# Reading a nanobody's interface with a RidA protein

The target is a RidA family protein from Aromatoleum.

Target sequence: MSEITRIGGNHRMSNVVRFQNVLYLAGQVPDKADAPFADQTREVLGKVENVLNANGSRKENILSAQIFITDMRHFQTMNEVWDQWVPDGHAPARATVEARLASPGKLIEVCVIAAVAD

Starting nanobody: QVQLVESGGGLVQAGGSLRLSCTASGRTDDLVYDAWFRQAPGKERDRVSAINVEEGITWYHDSVKGRFTISRDNAKNTVYLQMNSLKPEDTAVYYCAALLLSDDEDYSLKIYWGQGTQVTVSS

Folding the sequences together gives this model.
Amino acid sequence: MSEITRIGGNHRMSNVVRFQNVLYLAGQVPDKADAPFADQTREVLGKVENVLNANGSRKENILSAQIFITDMRHFQTMNEVWDQWVPDGHAPARATVEARLASPGKLIEVCVIAAVAD
Amino acid sequence: QVQLVESGGGLVQAGGSLRLSCTASGRTDDLVYDAWFRQAPGKERDRVSAINVEEGITWYHDSVKGRFTISRDNAKNTVYLQMNSLKPEDTAVYYCAALLLSDDEDYSLKIYWGQGTQVTVSS
């Protein structure tokens, strides 16, 4: 039975859970709530990449990305940023839905599942 | 809530070495990752290296692999970047970053930055 490893956690939740070479990342939101949507998206994707790299993975190894945006009118802008970020031939399974986020001014949250890199 | 103090920058000839350090103080219990970034004039801030505080897993940008080594003294909350075989292309302001859990953000990470330290590599 493979062991579950929990990283960066407290009594309530973990930043990352690793099981059988799969990483389950906590949702990431931008720090800069007053930034335009595209900048918030770039910041969040940067955080995702930082977390992946610090846990033996990289953006080419993303299996699944679930994206929450506060307004679907941002969807085209999100895709413009995303398309520049995602590596050719390595697009993950992706879903994007509209949702109200926990903090006003935060326009995007990204939840990622990834494989540990070879 | 967390303060980062960097040191170790300076002027060095190509092929030389420098060691940067960054000490975190204040509320550091939620520190999950440390990282080094750099910014050359007219360019965006790029990731150089990162370390997982709990597991010690390290990451390096391809441009610095084999030359730079990140390490951490957990007792002192200090992260180091040993920079060997320096090239003029390594000239930049180097920033340490600390990534901490945020209670206010459903434990999304928040990034705290140092003020930066200049590294200049002459040919």
């Amino acid at each position: 039975m493979s062991e579950i490893t929990r990283i960066g956690g407290n009594h309530r939740m973990s930043n990352v859970v690793r099981f059988q070479n799969v990483l389950y990342l906590a949702g990431q939101v931008p720090d800069k709530a007053d930034a335009p949507f595209a900048d918030q998206t770039r910041e969040v994707l940067g955080k995702v990449e930082n977390v992946l790299n610090a846990n033996g993975s990289r953006k080419e190894n993303i299996l699944s990305a679930q994206i929450f945006i506060t307004d679907m009118r941002h969807f085209q802008t999100m895709n413009e940023v995303w398309d520049q970020w995602v590596p050719d031939g390595h697009a993950p399974a992706r879903a994007t839905v509209e949702a109200r986020l926990a903090s006003p001014g935060k326009l995007i949250e990204v939840c990622v599942i990834a494989a540990v890199a070879d | 809530q967390v303060q980062l103090v960097e040191s170790g920058g300076g002027l060095v000839q190509a092929g030389g070495s420098l060691r940067l350090s960054c000490t975190a103080s204040g509320r550091t219990d939620d520190l999950v990752y440390d990282a080094w970034f750099r910014q050359a004039p007219g360019k965006e801030r790029d990731r150089v290296s990162a370390i997982n505080v709990e597991e010690g897993i390290t990451w390096y940008h391809d441009s610095v692999k084999g030359r730079f080594t990140i390490s951490r003294d957990n007792a002192k909350n200090t992260v180091y970047l040993q920079m060997n075989s320096l090239k003029p292309e390594d000239t930049a302001v180097y920033y340490c970053a600390a990534l901490l859990l945020s209670d206010d953000e459903d434990y999304s990470l928040k990034i705290y930055w140092g003020q930066g330290t200049q590294v200049t590599v002459s040919s």

The site on the target spans strands and a loop from Thr5 to Arg18, a helix from Lys47 to Asn55, and loops around Asp31 and Ser103. Numbering is sequential along each chain and follows no antibody scheme.

All structures and changes in binding here come from computation, not measurement. Each round alters the baseline, the best nanobody so far.

## Round 1

Nanobody Val32 rests on target Gly8, while Tyr33 hydrogen-bonds to target Asn15 and Asn55 and lies against Val51 and Ala54. What follows from changing valine 32 to arginine and tyrosine 33 to phenylalanine, both in CDR1?

Result: The pair is predicted to be damaging. Arg32 bonds to the backbone of target Gly9, but Phe33 loses the tyrosine's hydrogen bonds, which may outweigh that gain.

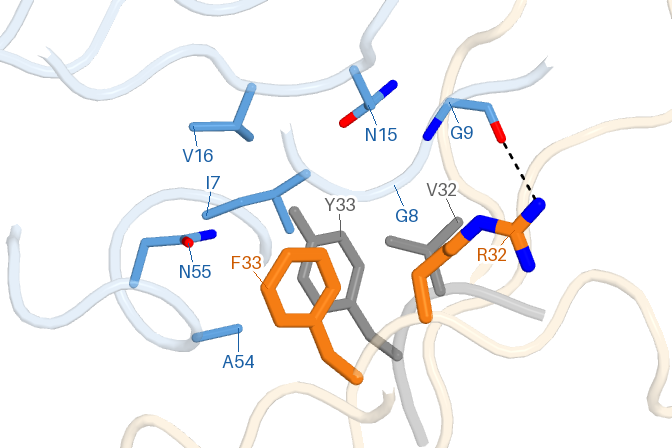
Valine 32 to arginine and tyrosine 33 to phenylalanine, with old side chains gray, new ones orange, and target residues including Gly9, Asn15 and Asn55 blue. These views use one predicted model apiece and draw its polar contacts as dashes; only those that persist from model to model count as bonds in the text.

## Round 2

Tyr33 bridges the target's strand and helix, and CDR2's Glu55 touches target Ile7 and forms a salt bridge with Arg18. What about tyrosine 33 to asparagine with glutamate 55 to tyrosine?

Result: A much weaker binder is expected. No reliable binding arrangement emerges, and either substitution could be responsible.

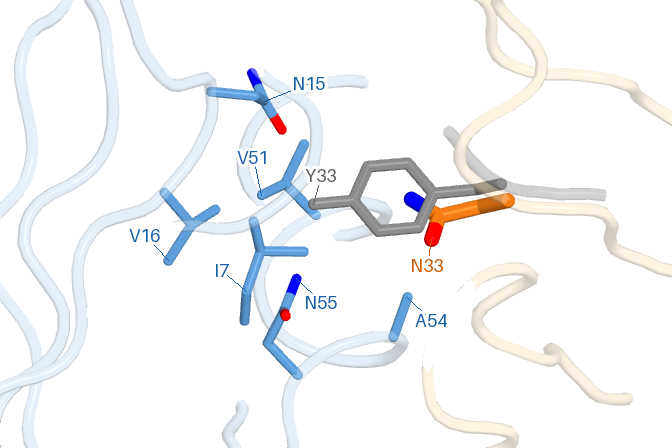
Tyrosine 33 to asparagine, near target Asn15 and Asn55.

## Round 3

In CDR3, Asp106 only grazes target Met13. Does changing aspartate 106 to tyrosine matter?

Result: The substitution is computed to be unfavorable. Tyrosine also just brushes Met13, so the contacts leave the loss unexplained.

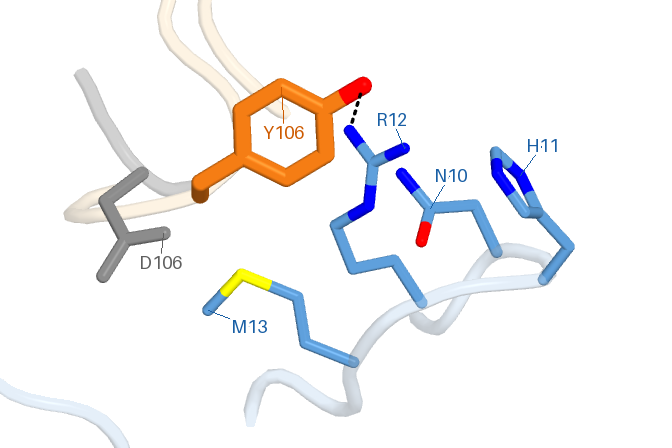
Aspartate 106 to tyrosine, near target Arg12 and Met13.

## Round 4

Val32 meets target Gly8, and Glu55 pairs with target Arg18. How does the nanobody take valine 32 to proline and glutamate 55 to lysine?

Result: The pair is predicted to be tolerated, with little change, and the baseline stays. Contacts with target Gly8 and Ile7 persist, although Lys55 now faces Arg18's like charge. The salt bridge may be dispensable, unless proline compensates.

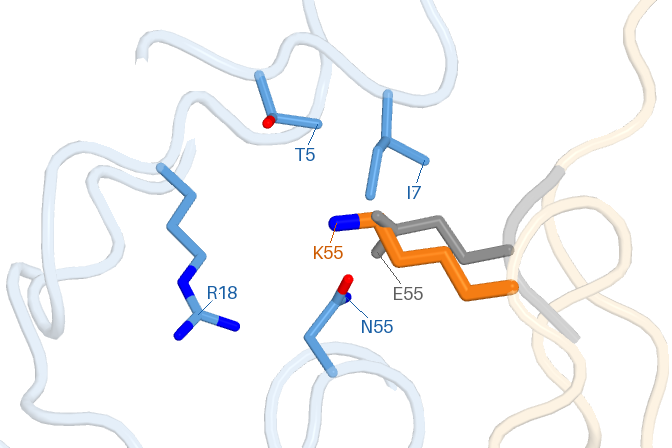
Glutamate 55 to lysine, near target Ile7 and Arg18.

## Round 5

Tyr33 offers its hydroxyl to target Asn15 and Asn55. What happens on changing tyrosine 33 to aspartate?

Result: This is expected to reduce affinity sharply. The complex cannot be modelled with confidence; a short, charged side chain probably suits this partly nonpolar spot poorly.

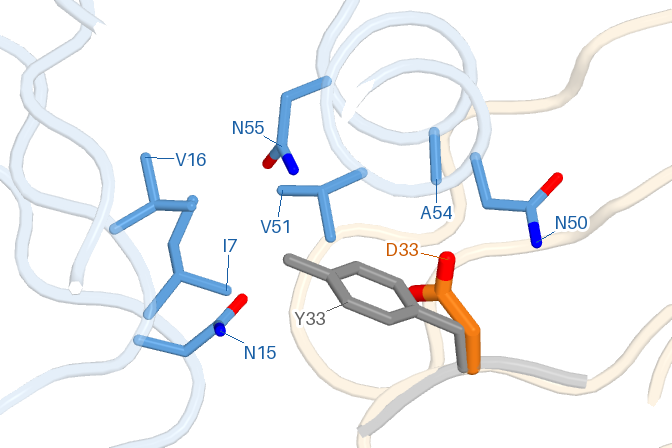
Tyrosine 33 to aspartate, overlaid on the baseline's pose near target Asn15, Val51 and Asn55.

## Round 6

Tyr33's ring also covers target Val51 and Ala54. What about tyrosine 33 to serine, another hydroxyl bearer?

Result: A weaker binder is expected. Ser33 retains only the Ala54 contact, apparently too short to reach the asparagines.

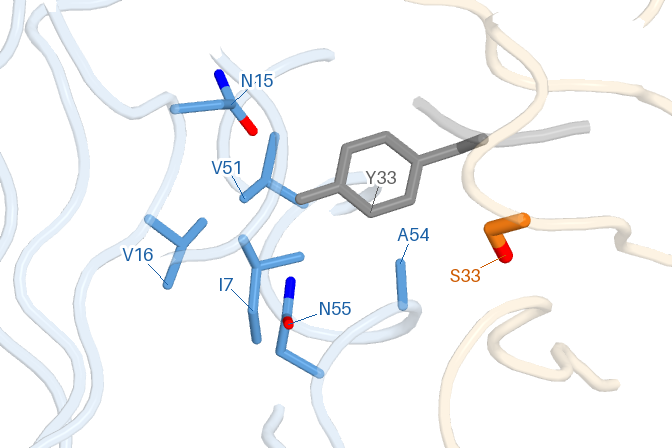
Tyrosine 33 to serine, near target Asn15, Ala54 and Asn55.

## Round 7

Glu55 pairs with target Arg18, and CDR3's Lys110 leans on target Asp31. What do glutamate 55 to arginine and lysine 110 to leucine do?

Result: Together they are computed to be unfavorable. Packing against target Ile7 and Asp31 survives, but the salt bridge goes. Round 4 tolerated that loss, so removing the positive charge near Asp31 may contribute.

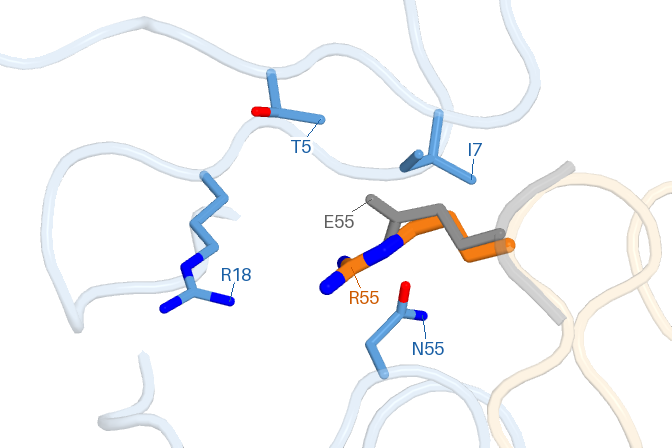
Glutamate 55 to arginine, near target Ile7 and Arg18.

## Round 8

Tyr33 sits against the target helix, while CDR3's Tyr107 hydrogen-bonds to target Arg12 and touches Met13. How do tyrosine 33 to tryptophan and tyrosine 107 to proline fare?

Result: They are predicted to be severely damaging, leaving the nanobody's placement uncertain. Tryptophan might crowd the site, or proline might distort CDR3.

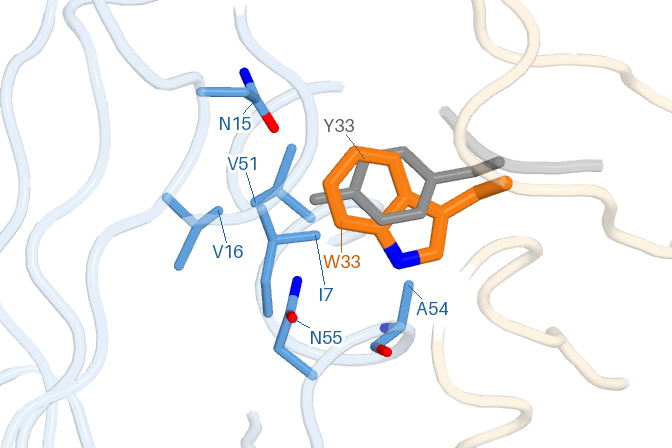
Tyrosine 33 to tryptophan, near target Asn15, Val51 and Ala54.

## Round 9

Tyr33 links target Asn15 and Asn55, and CDR3's Leu101 lies over target Gly8 and Gly9. What comes of tyrosine 33 to threonine with leucine 101 to tyrosine?

Result: The pair is expected to reduce affinity greatly. There is no dependable structure to inspect, though losing Tyr33 is a plausible cause.

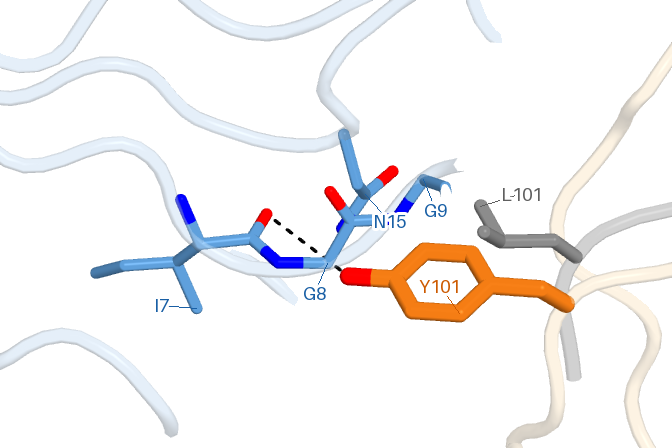
Leucine 101 to tyrosine, near target Gly8 and Gly9.

## Round 10

Again Tyr33 holds the target's asparagines and Leu101 its glycines. What about tyrosine 33 to leucine with leucine 101 to phenylalanine?

Result: This combination is computed to be strongly unfavorable. Leu33 keeps only target Ala54, and Phe101 shifts to target Met13 and Asn15. The lost hydrogen bonds may matter, but neither substitution is isolated.

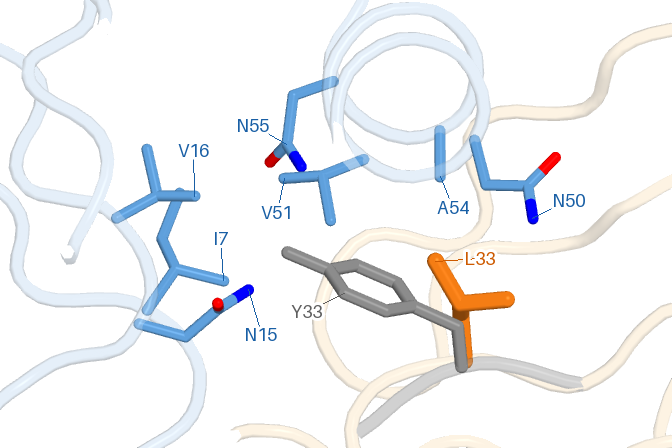
Tyrosine 33 to leucine, near target Asn15, Ala54 and Asn55.

## Round 11

Nanobody Asn52 hydrogen-bonds to target Asn55 and the Ala54 backbone. Leu109 touches target Asn15, and its backbone bonds to target Lys47. What if we change asparagine 52 to lysine and leucine 109 to phenylalanine?

Result: The variant is expected to be a far weaker binder. It finds no well-defined placement, perhaps because one or both larger side chains cannot fit.

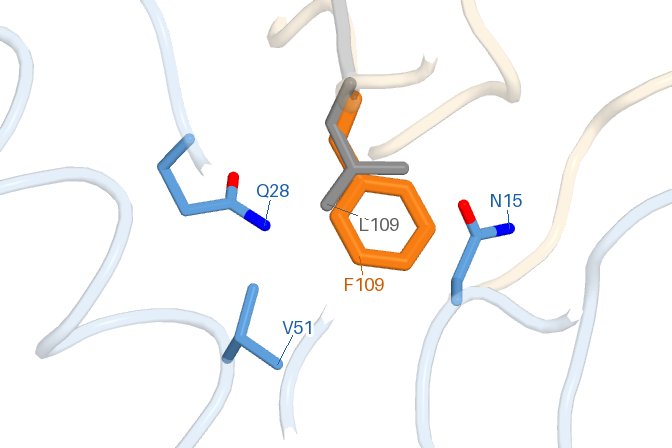
Leucine 109 to phenylalanine, near target Asn15, Gln28 and Val51.

## Round 12

Leu101 covers target Gly8 and Gly9, while Ile111 touches target Lys47 and bonds through its backbone to Asp31. What follows from leucine 101 to phenylalanine and isoleucine 111 to valine?

Result: The pair is predicted to be advantageous and enters the baseline. Phe101 spreads across target Gly9, Asn10 and Met13, while Val111 keeps isoleucine's contacts. This round alone cannot divide the credit.

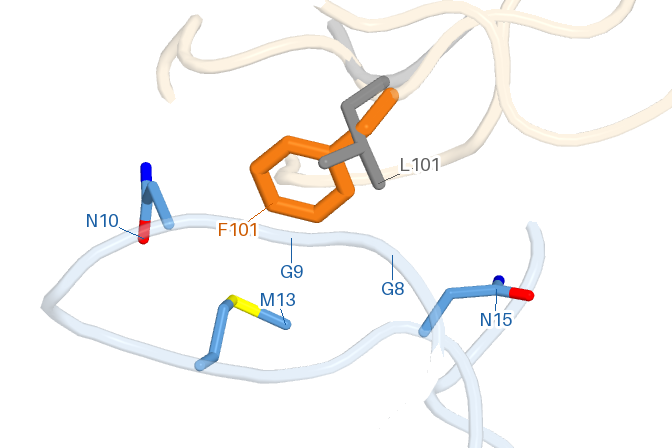
Leucine 101 to phenylalanine, near target Gly9, Asn10 and Met13.

## Round 13

Nanobody Asp106 now forms a salt bridge with target Lys106, and Tyr107 still bonds to target Arg12. What about aspartate 106 to tyrosine with tyrosine 107 to phenylalanine?

Result: This is predicted to be highly damaging. Tyr106 gains backbone partners in target Ala102 and Ser103, but the salt bridge and Arg12 bond vanish. The added contacts seemingly cannot replace those polar pairings.

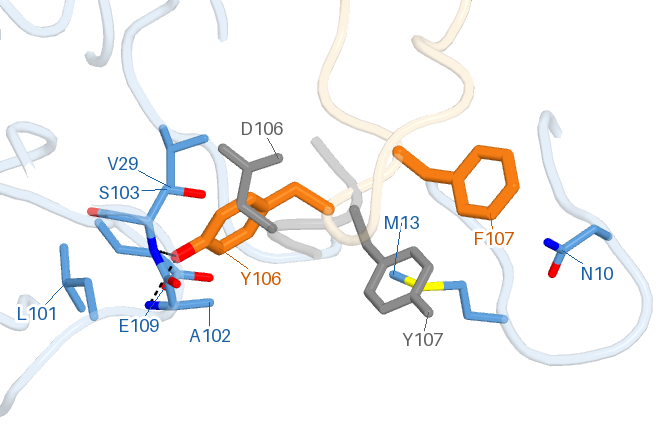
Aspartate 106 to tyrosine and tyrosine 107 to phenylalanine, near target Met13, Ala102 and Ser103.

## Round 14

Phe101 contacts target Gly9, Asn10 and Met13. What happens on returning phenylalanine 101 to leucine?

Result: Affinity is expected to be essentially unchanged, and the baseline keeps Phe101. Leucine settles back onto target Gly8 and Gly9. This suggests Val111 contributed to round 12's gain, though its contacts do not show why.

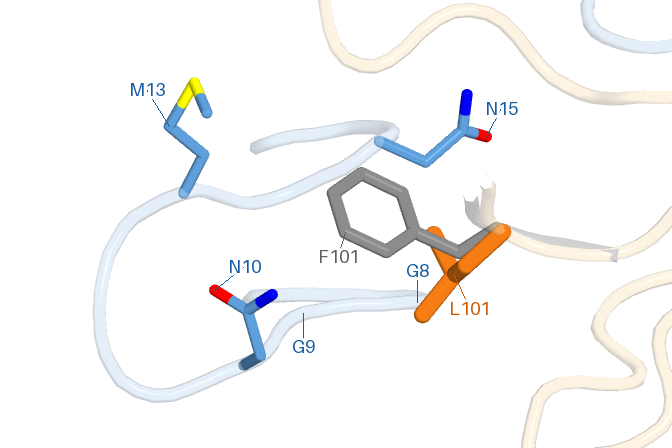
Phenylalanine 101 to leucine, near target Gly8, Gly9 and Met13.

## Round 15

Neither Asp30 nor Leu100 consistently touches the target. What do aspartate 30 to asparagine and leucine 100 to valine do?

Result: They are expected to enhance affinity, and both are carried forward. Asn30 merely skims target Gly9 and Val100 has no lasting contact, so the interface offers no clear explanation.

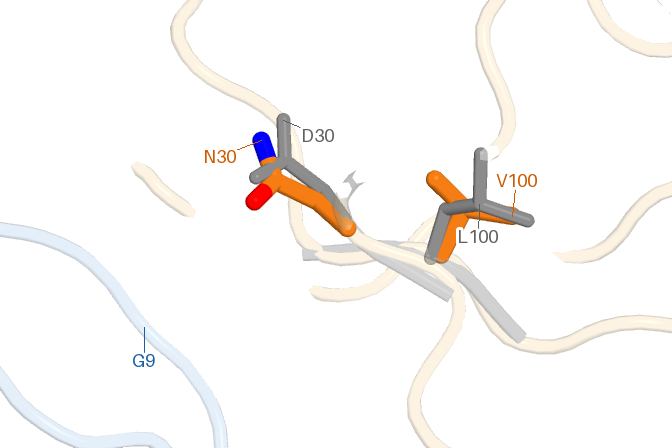
Aspartate 30 to asparagine and leucine 100 to valine, with target Gly9.

## Round 16

Tyr33 still bonds to target Asn15 and Asn55, and Phe101 covers target Gly9, Asn10 and Met13. How does tyrosine 33 to phenylalanine fare with phenylalanine 101 to leucine?

Result: The pair is computed to be unfavorable. Phe33 lies against the helix without hydrogen bonds, and Leu101 touches only Gly9. Since leucine was tolerated in round 14, the missing hydroxyl is the likelier cause.

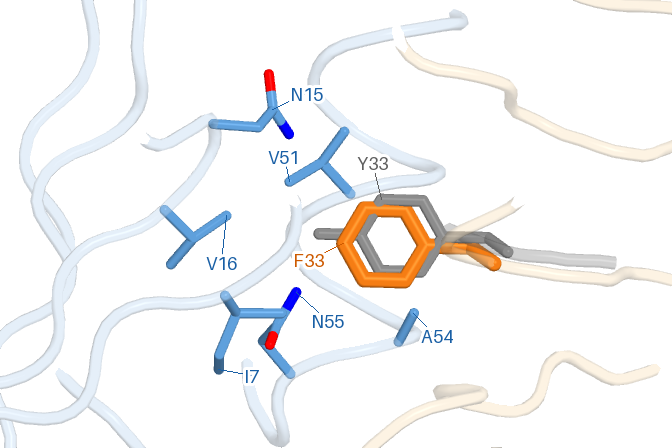
Tyrosine 33 to phenylalanine, near target Asn15, Val51 and Asn55.

## Round 17

Asn30 skims target Gly9, while CDR2's Glu54 touches target Ile7 and bonds to the Gly8 backbone. What about asparagine 30 to threonine and glutamate 54 to threonine?

Result: A weaker binder is expected. Neither threonine engages the target steadily, and losing Glu54's reach may be the reason.

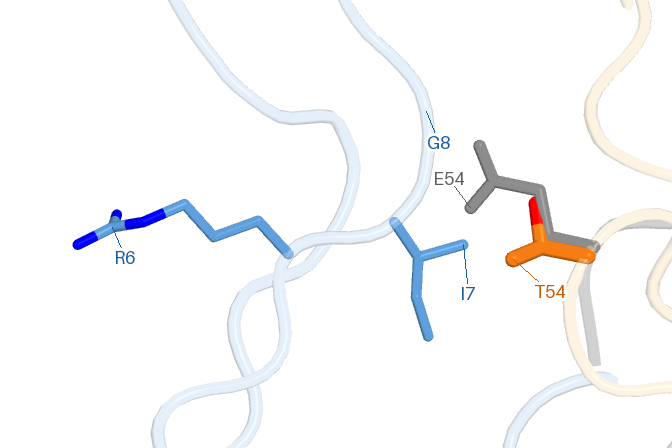
Glutamate 54 to threonine, near target Ile7 and Gly8.

## Round 18

CDR3's Leu99 scarcely reaches target Asn50. What follows from leucine 99 to phenylalanine?

Result: The substitution is computed to be favorable and joins the baseline. The ring rests against Asn50, probably filling space that leucine left open.

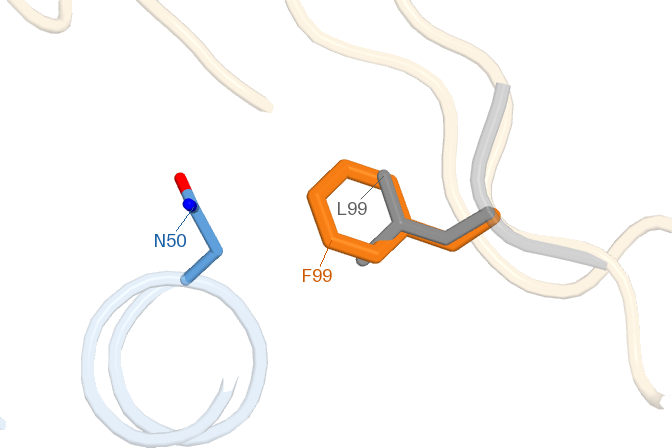
Leucine 99 to phenylalanine, beside target Asn50.

## What does this target want?

The best design overall: QVQLVESGGGLVQAGGSLRLSCTASGRTDNLVYDAWFRQAPGKERDRVSAINVEEGITWYHDSVKGRFTISRDNAKNTVYLQMNSLKPEDTAVYYCAAFVFSDDEDYSLKVYWGQGTQVTVSS

It carries Asn30, Phe99, Val100, Phe101 and Val111, has a confidently modelled interface, and is expected to be a much stronger binder than the starting nanobody.

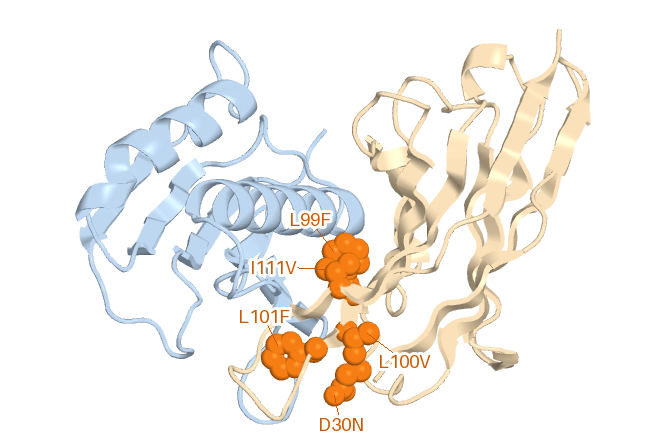
The final complex, with the target pale blue, the nanobody pale orange and its substituted side chains as orange spheres.

The predictions most consistently favor tyrosine at nanobody position 33, with its ring against target Val51 and Ala54 and its hydroxyl between Asn15 and Asn55. They also favor phenylalanine at 99, against target Asn50, and probably valine at 111, beside target Lys47. Position 101 accepts leucine or phenylalanine, while Asn30 and Val100 are supported only as a pair.

Paired substitutions suggest keeping nanobody Asn52 for hydrogen bonds to the helix, Tyr107 for target Arg12, and an aliphatic Leu109 against target Asn15. Framework Arg47 pairs with target Glu49 in the model but was never varied.

The predictions argue against replacing Tyr33, especially with aspartate, and against trading nanobody Asp106, which pairs with target Lys106, for tyrosine. They favor a ring where it fills a gap while leaving the surrounding polar pairings intact.